# Substitutions in a minibinder against a host attachment protein

Target, a host attachment protein from Gammaproteobacteria (possibly a single domain): MQKTWIIAAESSRARIFTVSSSSSPLEELETLVHPEGRLHERDMVSDLPGRHADKGGSKSGGRHAFQEKIEPKDQELIYFAKWLADHLTDAHNKGDYKRLIIVAAPAMLGALRRELPERIKQKVILEVDKNVVTQSPEAIRKQLPTFLPSLD

Starting design, an 89-residue minibinder: MEKPKILSLEEYKEKFPEISDETAKEAYEIIKKHEDKSAKEETLEELAKDAEELFEELVKEFGKYSISDRSNAYQMANLFFEKFLKKLQ

Co-folded model of the target and the binder:
């Protein structure tokens, strides 16, 4: 069965749904959370001497405070968009879907457009400019068109 | 049964101001071809089948449109079918 996937996404989480008929309720397929290990890539930044603050006399509190101040929200969103784009590309290569509907706030939609290959962007039939990731499947369904493509 | 009032091309362009003129005209012509058929439909199942056919016609043209234009064209079609859906209810 060829399916339409509905992707509800925010900066670090996405939920994937499908429908069994054009007007049916959403069926949730999976929840994706950005792997936390990638959020720590900046540990490889040039402050390596402070990483091993077991040297006496150095103030680990200063290093801690500096490290806490450098997590920009835009970077997390970009990394997740790239990861999600790769995930959707792999799923398409496996034949898991034929069409995409993407539901996300403008920043996430823009990031996904930048990261998705053109052949995957050709599968996007609808974008809905809302962050709905925390809502029930029923509430999300009401924010979508009544009729969704469900067949190939 | 009385035929619902359908938006004109100009009214669609006002609701979807970011859609290109070319895409709006093409989507509108596809939608208009479904007007008489949708007016005859008496069940949700019939209307849903008609909607699938219209969306398939739009998808044939998607390769030349931006994502924004495709999304707006899809929403134009959805707005059209929602008027007939209200008539059934």

The site includes target K121 to E127, which runs from a helix into a strand, the loop from P145 to L151, and S22 on another loop. Binder helix 3 lies mainly against target F147, while helix 4 stretches from target K121 across to that same phenylalanine.

Every effect described here rests on a computed assessment of a predicted interface, so neither structures nor outcomes are measured. Each mutant is made from the running best, initially the starting design, and compared with it.

## L47Q/F81G

Binder L47 on helix 3 and F81 on helix 4 both rest against target F147. Replacing them together is predicted to be very harmful, and the mutant has no reliable placement on the target. Glutamine is polar and glycine has no side chain, so the pair probably dismantles the hydrophobic pocket around F147, though their individual effects cannot be separated.

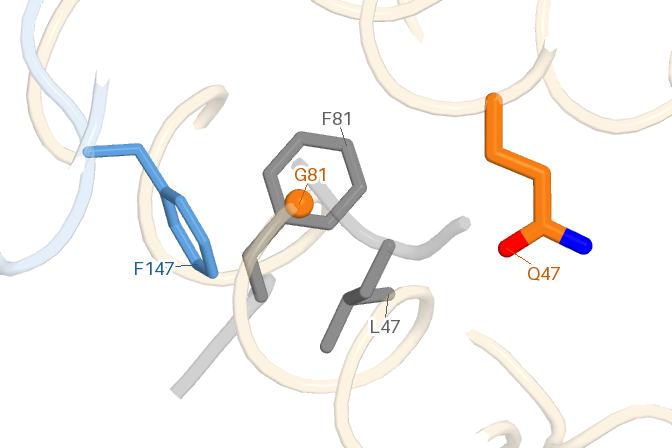
L47Q/F81G beside target F147, with old side chains in gray, new ones in orange and target residues in blue. Each close-up shows one of several predicted models, with close polar atoms joined by dashes; only those that persist from model to model count as bonds in the text.

## Y74K

Binder Y74, on helix 4, touches target I125, L126, P145 and P149 and hydrogen bonds to the F147 backbone. With lysine here, the modelled interface deteriorates sharply. No dependable complex emerges, most likely because a charged group is costly to bury among these nonpolar side chains.

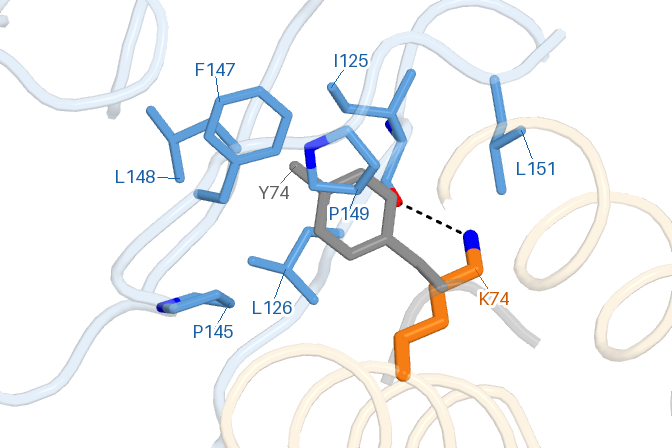
Y74K among target I125, L126, P145, F147, L148, P149 and L151.

## F62H

On helix 3, binder F62 leans on target I125. Histidine is predicted to be harmless but brings no gain, so it is not kept. H62 makes the same contact, suggesting that this position tolerates a smaller, more polar ring.

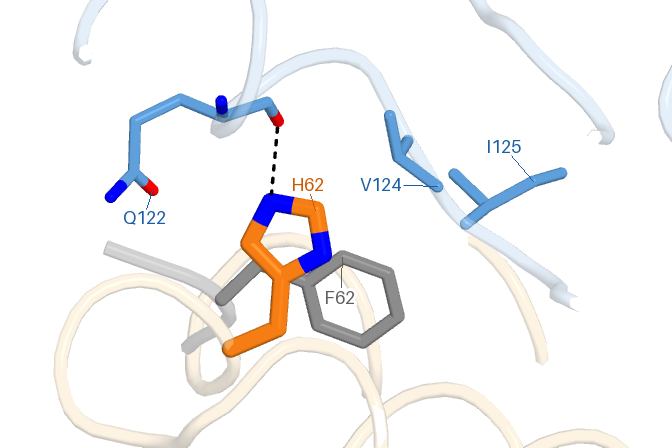
F62H near target Q122, V124 and I125.

## I67F/Y74F

Binder I67, on helix 4, contacts target K121, V124 and E127, while Y74 spans the gap between target L126 and the F147 loop. The modelled interface fares about the same, and neither substitution is retained. F67 additionally reaches target R113. F74 keeps I125, L126 and P149 but gives up P145 and the hydrogen bond to F147. The tyrosine hydroxyl may be dispensable, although a gain at one position could mask a loss at the other.

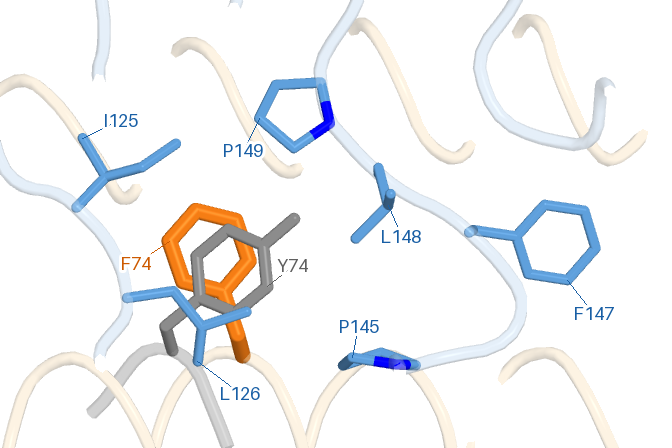
Y74F with target I125, L126, P145, F147, L148 and P149.

## S71H

Binder S71, on helix 4, sits against target L126 and hydrogen bonds to the E127 backbone. Histidine is predicted to be strongly harmful, leaving the binder's position uncertain. Its ring is probably too bulky for a spot where the helix approaches the target strand so closely.

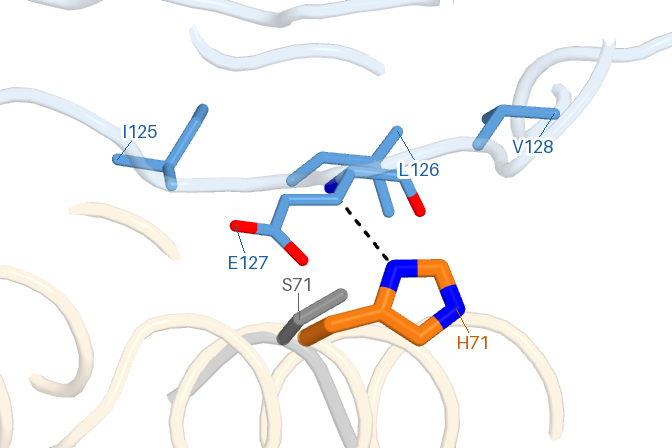
S71H alongside target I125, L126, E127 and V128.

## E82L

Further along helix 4, binder E82 only grazes target T146. The modelled interface deteriorates severely with leucine, and no convincing arrangement remains. So faint an original contact does not explain an effect this large.

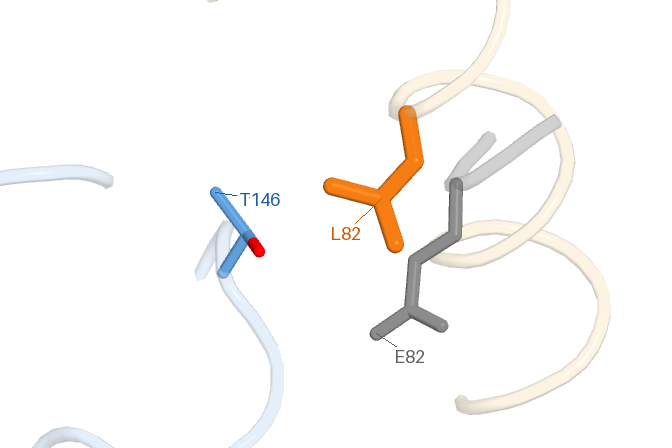
E82L next to target T146.

## R70Y/N78P

Both binder residues lie on helix 4 and hydrogen bond to the target backbone: R70 at K121 and V124, and N78 at T146. N78 also touches target P145. The combination is predicted to be very harmful, with no trustworthy placement of the binder. Tyrosine cannot reproduce arginine's hydrogen bonding pattern, while proline lacks asparagine's side-chain amide and tends to distort helices. Either substitution could be responsible.

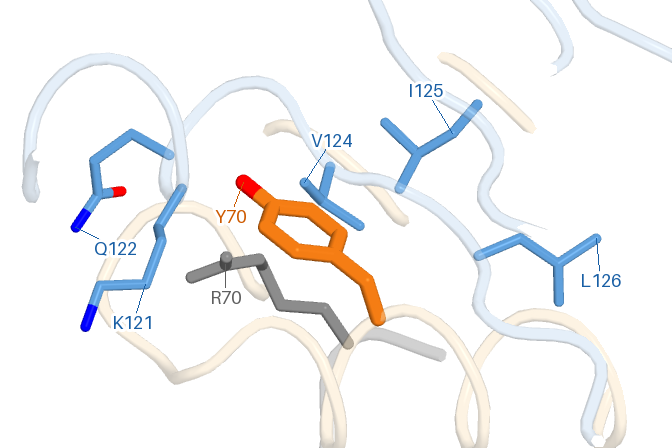
R70Y, overlaid on the earlier design's pose, with target K121, Q122, V124, I125 and L126.

## F81W

Binder F81 meets the ring of target F147. Enlarging it to tryptophan is predicted to be harmless, without enough change to displace the running best. W81 still touches F147, and binder L85 now does too, while binder E52 and F55 reach target L151 and P149, respectively. Extra contacts do not necessarily make a better design.

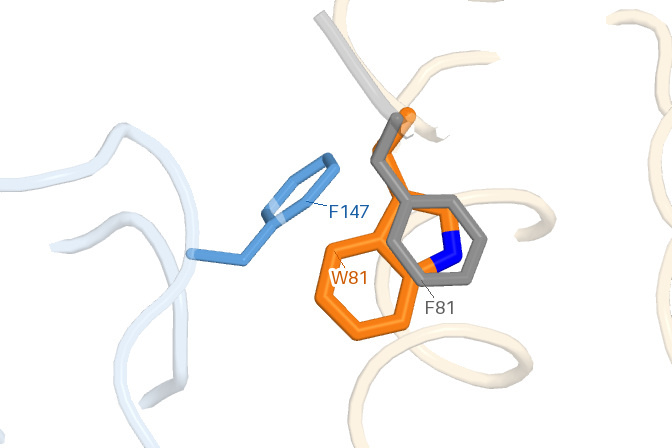
F81W against target F147.

## E56R/R70A

Binder E56, on helix 3, has no consistent partner on the target, whereas R70 bonds to the backbone of target K121 and V124. The modelled interface deteriorates, and the starting design remains the running best. R56 merely brushes target D152, and A70 scarcely reaches I125. Losing the hydrogen bonds of R70 is the likeliest cause, though E56R may contribute.

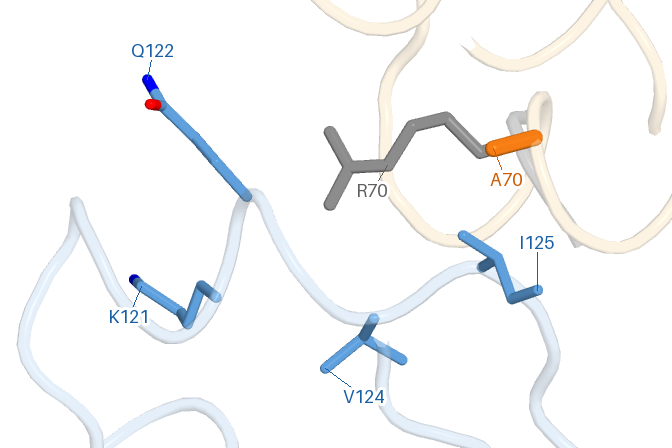
R70A facing target K121, Q122, V124 and I125.

## S71T

This substitution adds a methyl group to binder S71, which contacts target L126 and the E127 backbone. The modelled interface improves, and the mutant becomes the running best. T71 preserves both interactions. Elsewhere, binder V59 meets target I125, and binder E52 touches target L151 and bonds to its backbone. Threonine plausibly fills the narrow space more snugly than serine, keeping a hydroxyl without the bulk of histidine.

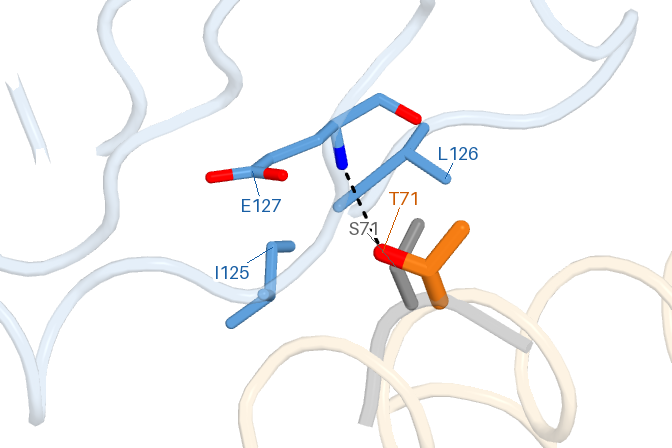
S71T beside target I125, L126 and E127.

## Y74V

In the running best, binder Y74 touches target L126, P145 and P149 and bonds to the F147 backbone. Valine is predicted to be helpful and is carried forward with S71T. V74 keeps only L126 and P149. Binder F55 gains target L148, and binder E52 trades backbone hydrogen bonds at target S150 and L151 for bonding at S22. A smaller side chain may let the helices settle differently. Considering lysine and phenylalanine as well, nonpolar character seems to matter more here than a ring or hydroxyl.

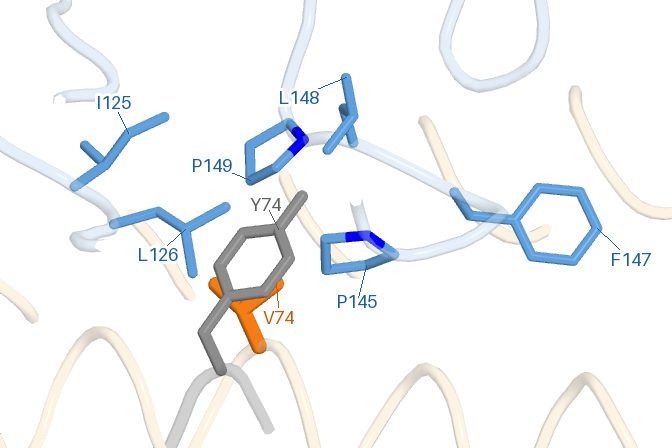
Y74V amid target I125, L126, P145, F147, L148 and P149.

## F81W on the S71T/Y74V background

Binder F81 still lies against target F147. This time tryptophan is predicted to be harmful, so phenylalanine stays. W81 maintains the contact, and binder L85 gains target T146 and F147, none of which accounts for the decline. Perhaps the adjusted interface has less room for a large ring. A substitution tolerated in one background can be costly in another.

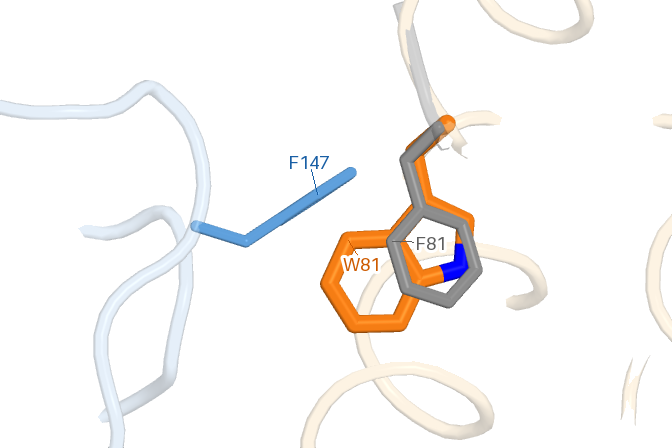
F81W in the S71T/Y74V design, with target F147.

## A48L

On helix 3, binder A48 touches target F147 and hydrogen bonds through its own backbone to target S22. With leucine, the modelled interface deteriorates, and the mutant is dropped. L48 contacts F147 but no longer bonds to S22. Binder L44 also loses F147, and E52 loses its packing against S22. The larger side chain probably props the helix away from the target.

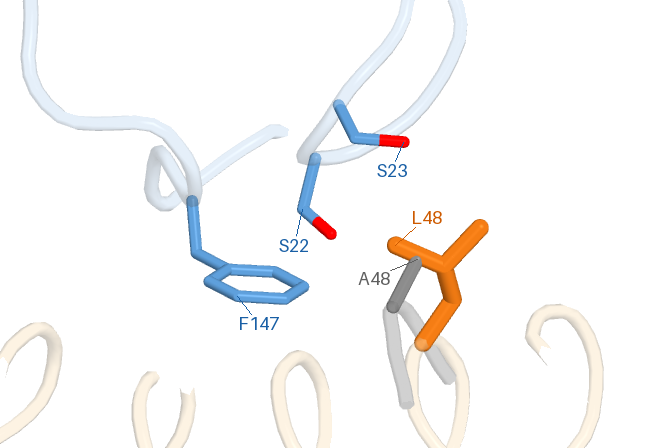
A48L near target S22, S23 and F147.

## A51P/F55K

Binder A51 and F55, both on helix 3, contact target F147, and F55 also covers L148 and P149. This pair is predicted to be highly harmful, and the binder finds no well-defined position. Proline may kink the helix, and lysine brings charge into a hydrophobic patch, but neither is tested alone.

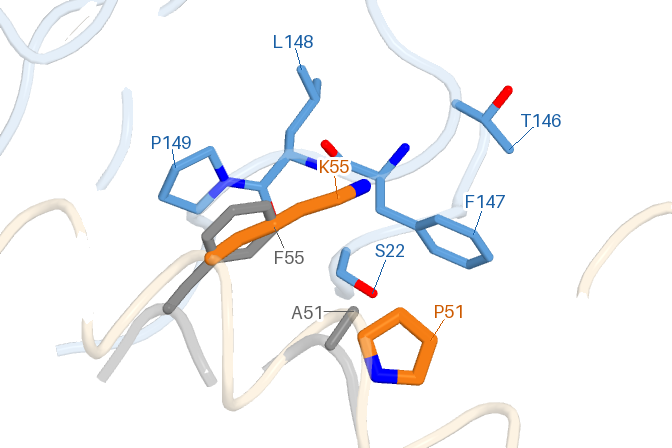
A51P/F55K, superimposed on the earlier design's pose, with target S22, T146, F147, L148 and P149.

## V74M/F81L

Binder V74 touches target L126 and P149, and F81 borders target F147. The modelled interface improves, making this mutant the running best. M74 keeps P149 and reaches I125 in place of L126, while L81 stays on F147. Binder E52 gains contact with target P149 and S150 and recovers its bond to the S150 backbone. Flexible methionine and the smaller leucine may fit the surface more closely, but the benefit can be assigned only to the pair.

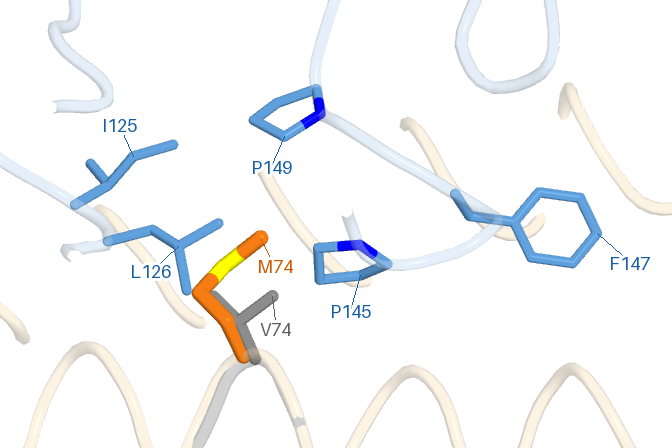
V74M surrounded by target I125, L126, P145, F147 and P149.

## L81D

Binder L81 forms part of the pocket around target F147. Aspartate makes the modelled interface deteriorate greatly and is not kept. D81 still touches F147, but binder N78 loses both its packing and its hydrogen bond there, and E52 loses its bond to target S22. A carboxylate against a nonpolar ring probably sheds water with nothing to compensate for it.

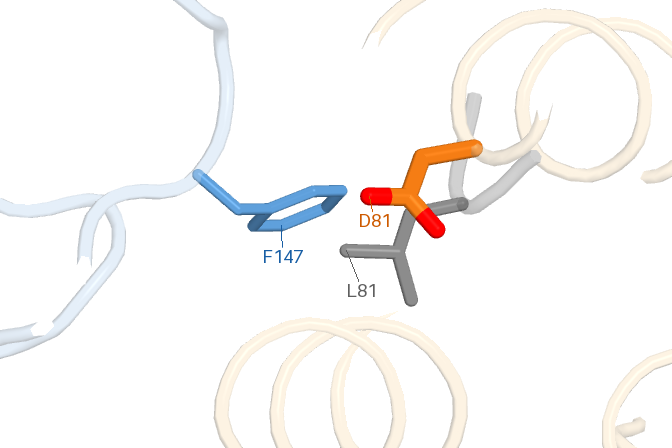
L81D adjacent to target F147.

## S71T/Y74M/F81L and what the target wants

The best design overall carries S71T/Y74M/F81L relative to the start. Its modelled interface is greatly improved and is predicted with confidence.

Final sequence: MEKPKILSLEEYKEKFPEISDETAKEAYEIIKKHEDKSAKEETLEELAKDAEELFEELVKEFGKYSISDRTNAMQMANLFLEKFLKKLQ

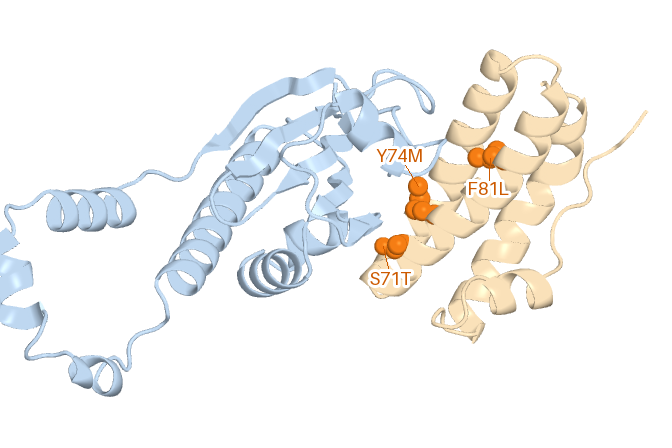
The whole final complex, with the target in pale blue, the binder in pale orange and the side chains of S71T/Y74M/F81L as orange spheres.

The predictions favor a hydrophobic pocket for target F147, built from binder L44, L47, A51, F55, L81 and L85. Leucine or phenylalanine suits position 81, and alanine is preferred to leucine at 48, where the binder backbone approaches target S22. Position 74 does best with a nonaromatic, nonpolar side chain: valine, or methionine alongside L81. Binder V59 and F62 cover target I125, with histidine also tolerated at 62.

Around this core, the favored design uses polar side chains to hold the target backbone. Binder R70 bonds to K121 and V124, the compact T71 to E127, N78 to T146 and F147, and E52 to S22, S150 and L151. Binder E82, which hydrogen bonds to target T146 in the final design, is much preferred to leucine.

The predictions argue against lysine at 74, aspartate or tryptophan at 81, and bulky side chains at 48 or 71. On the less direct evidence of paired substitutions, they also disfavor removing R70, putting proline in either interface helix, and hollowing out the F147 pocket or making it polar.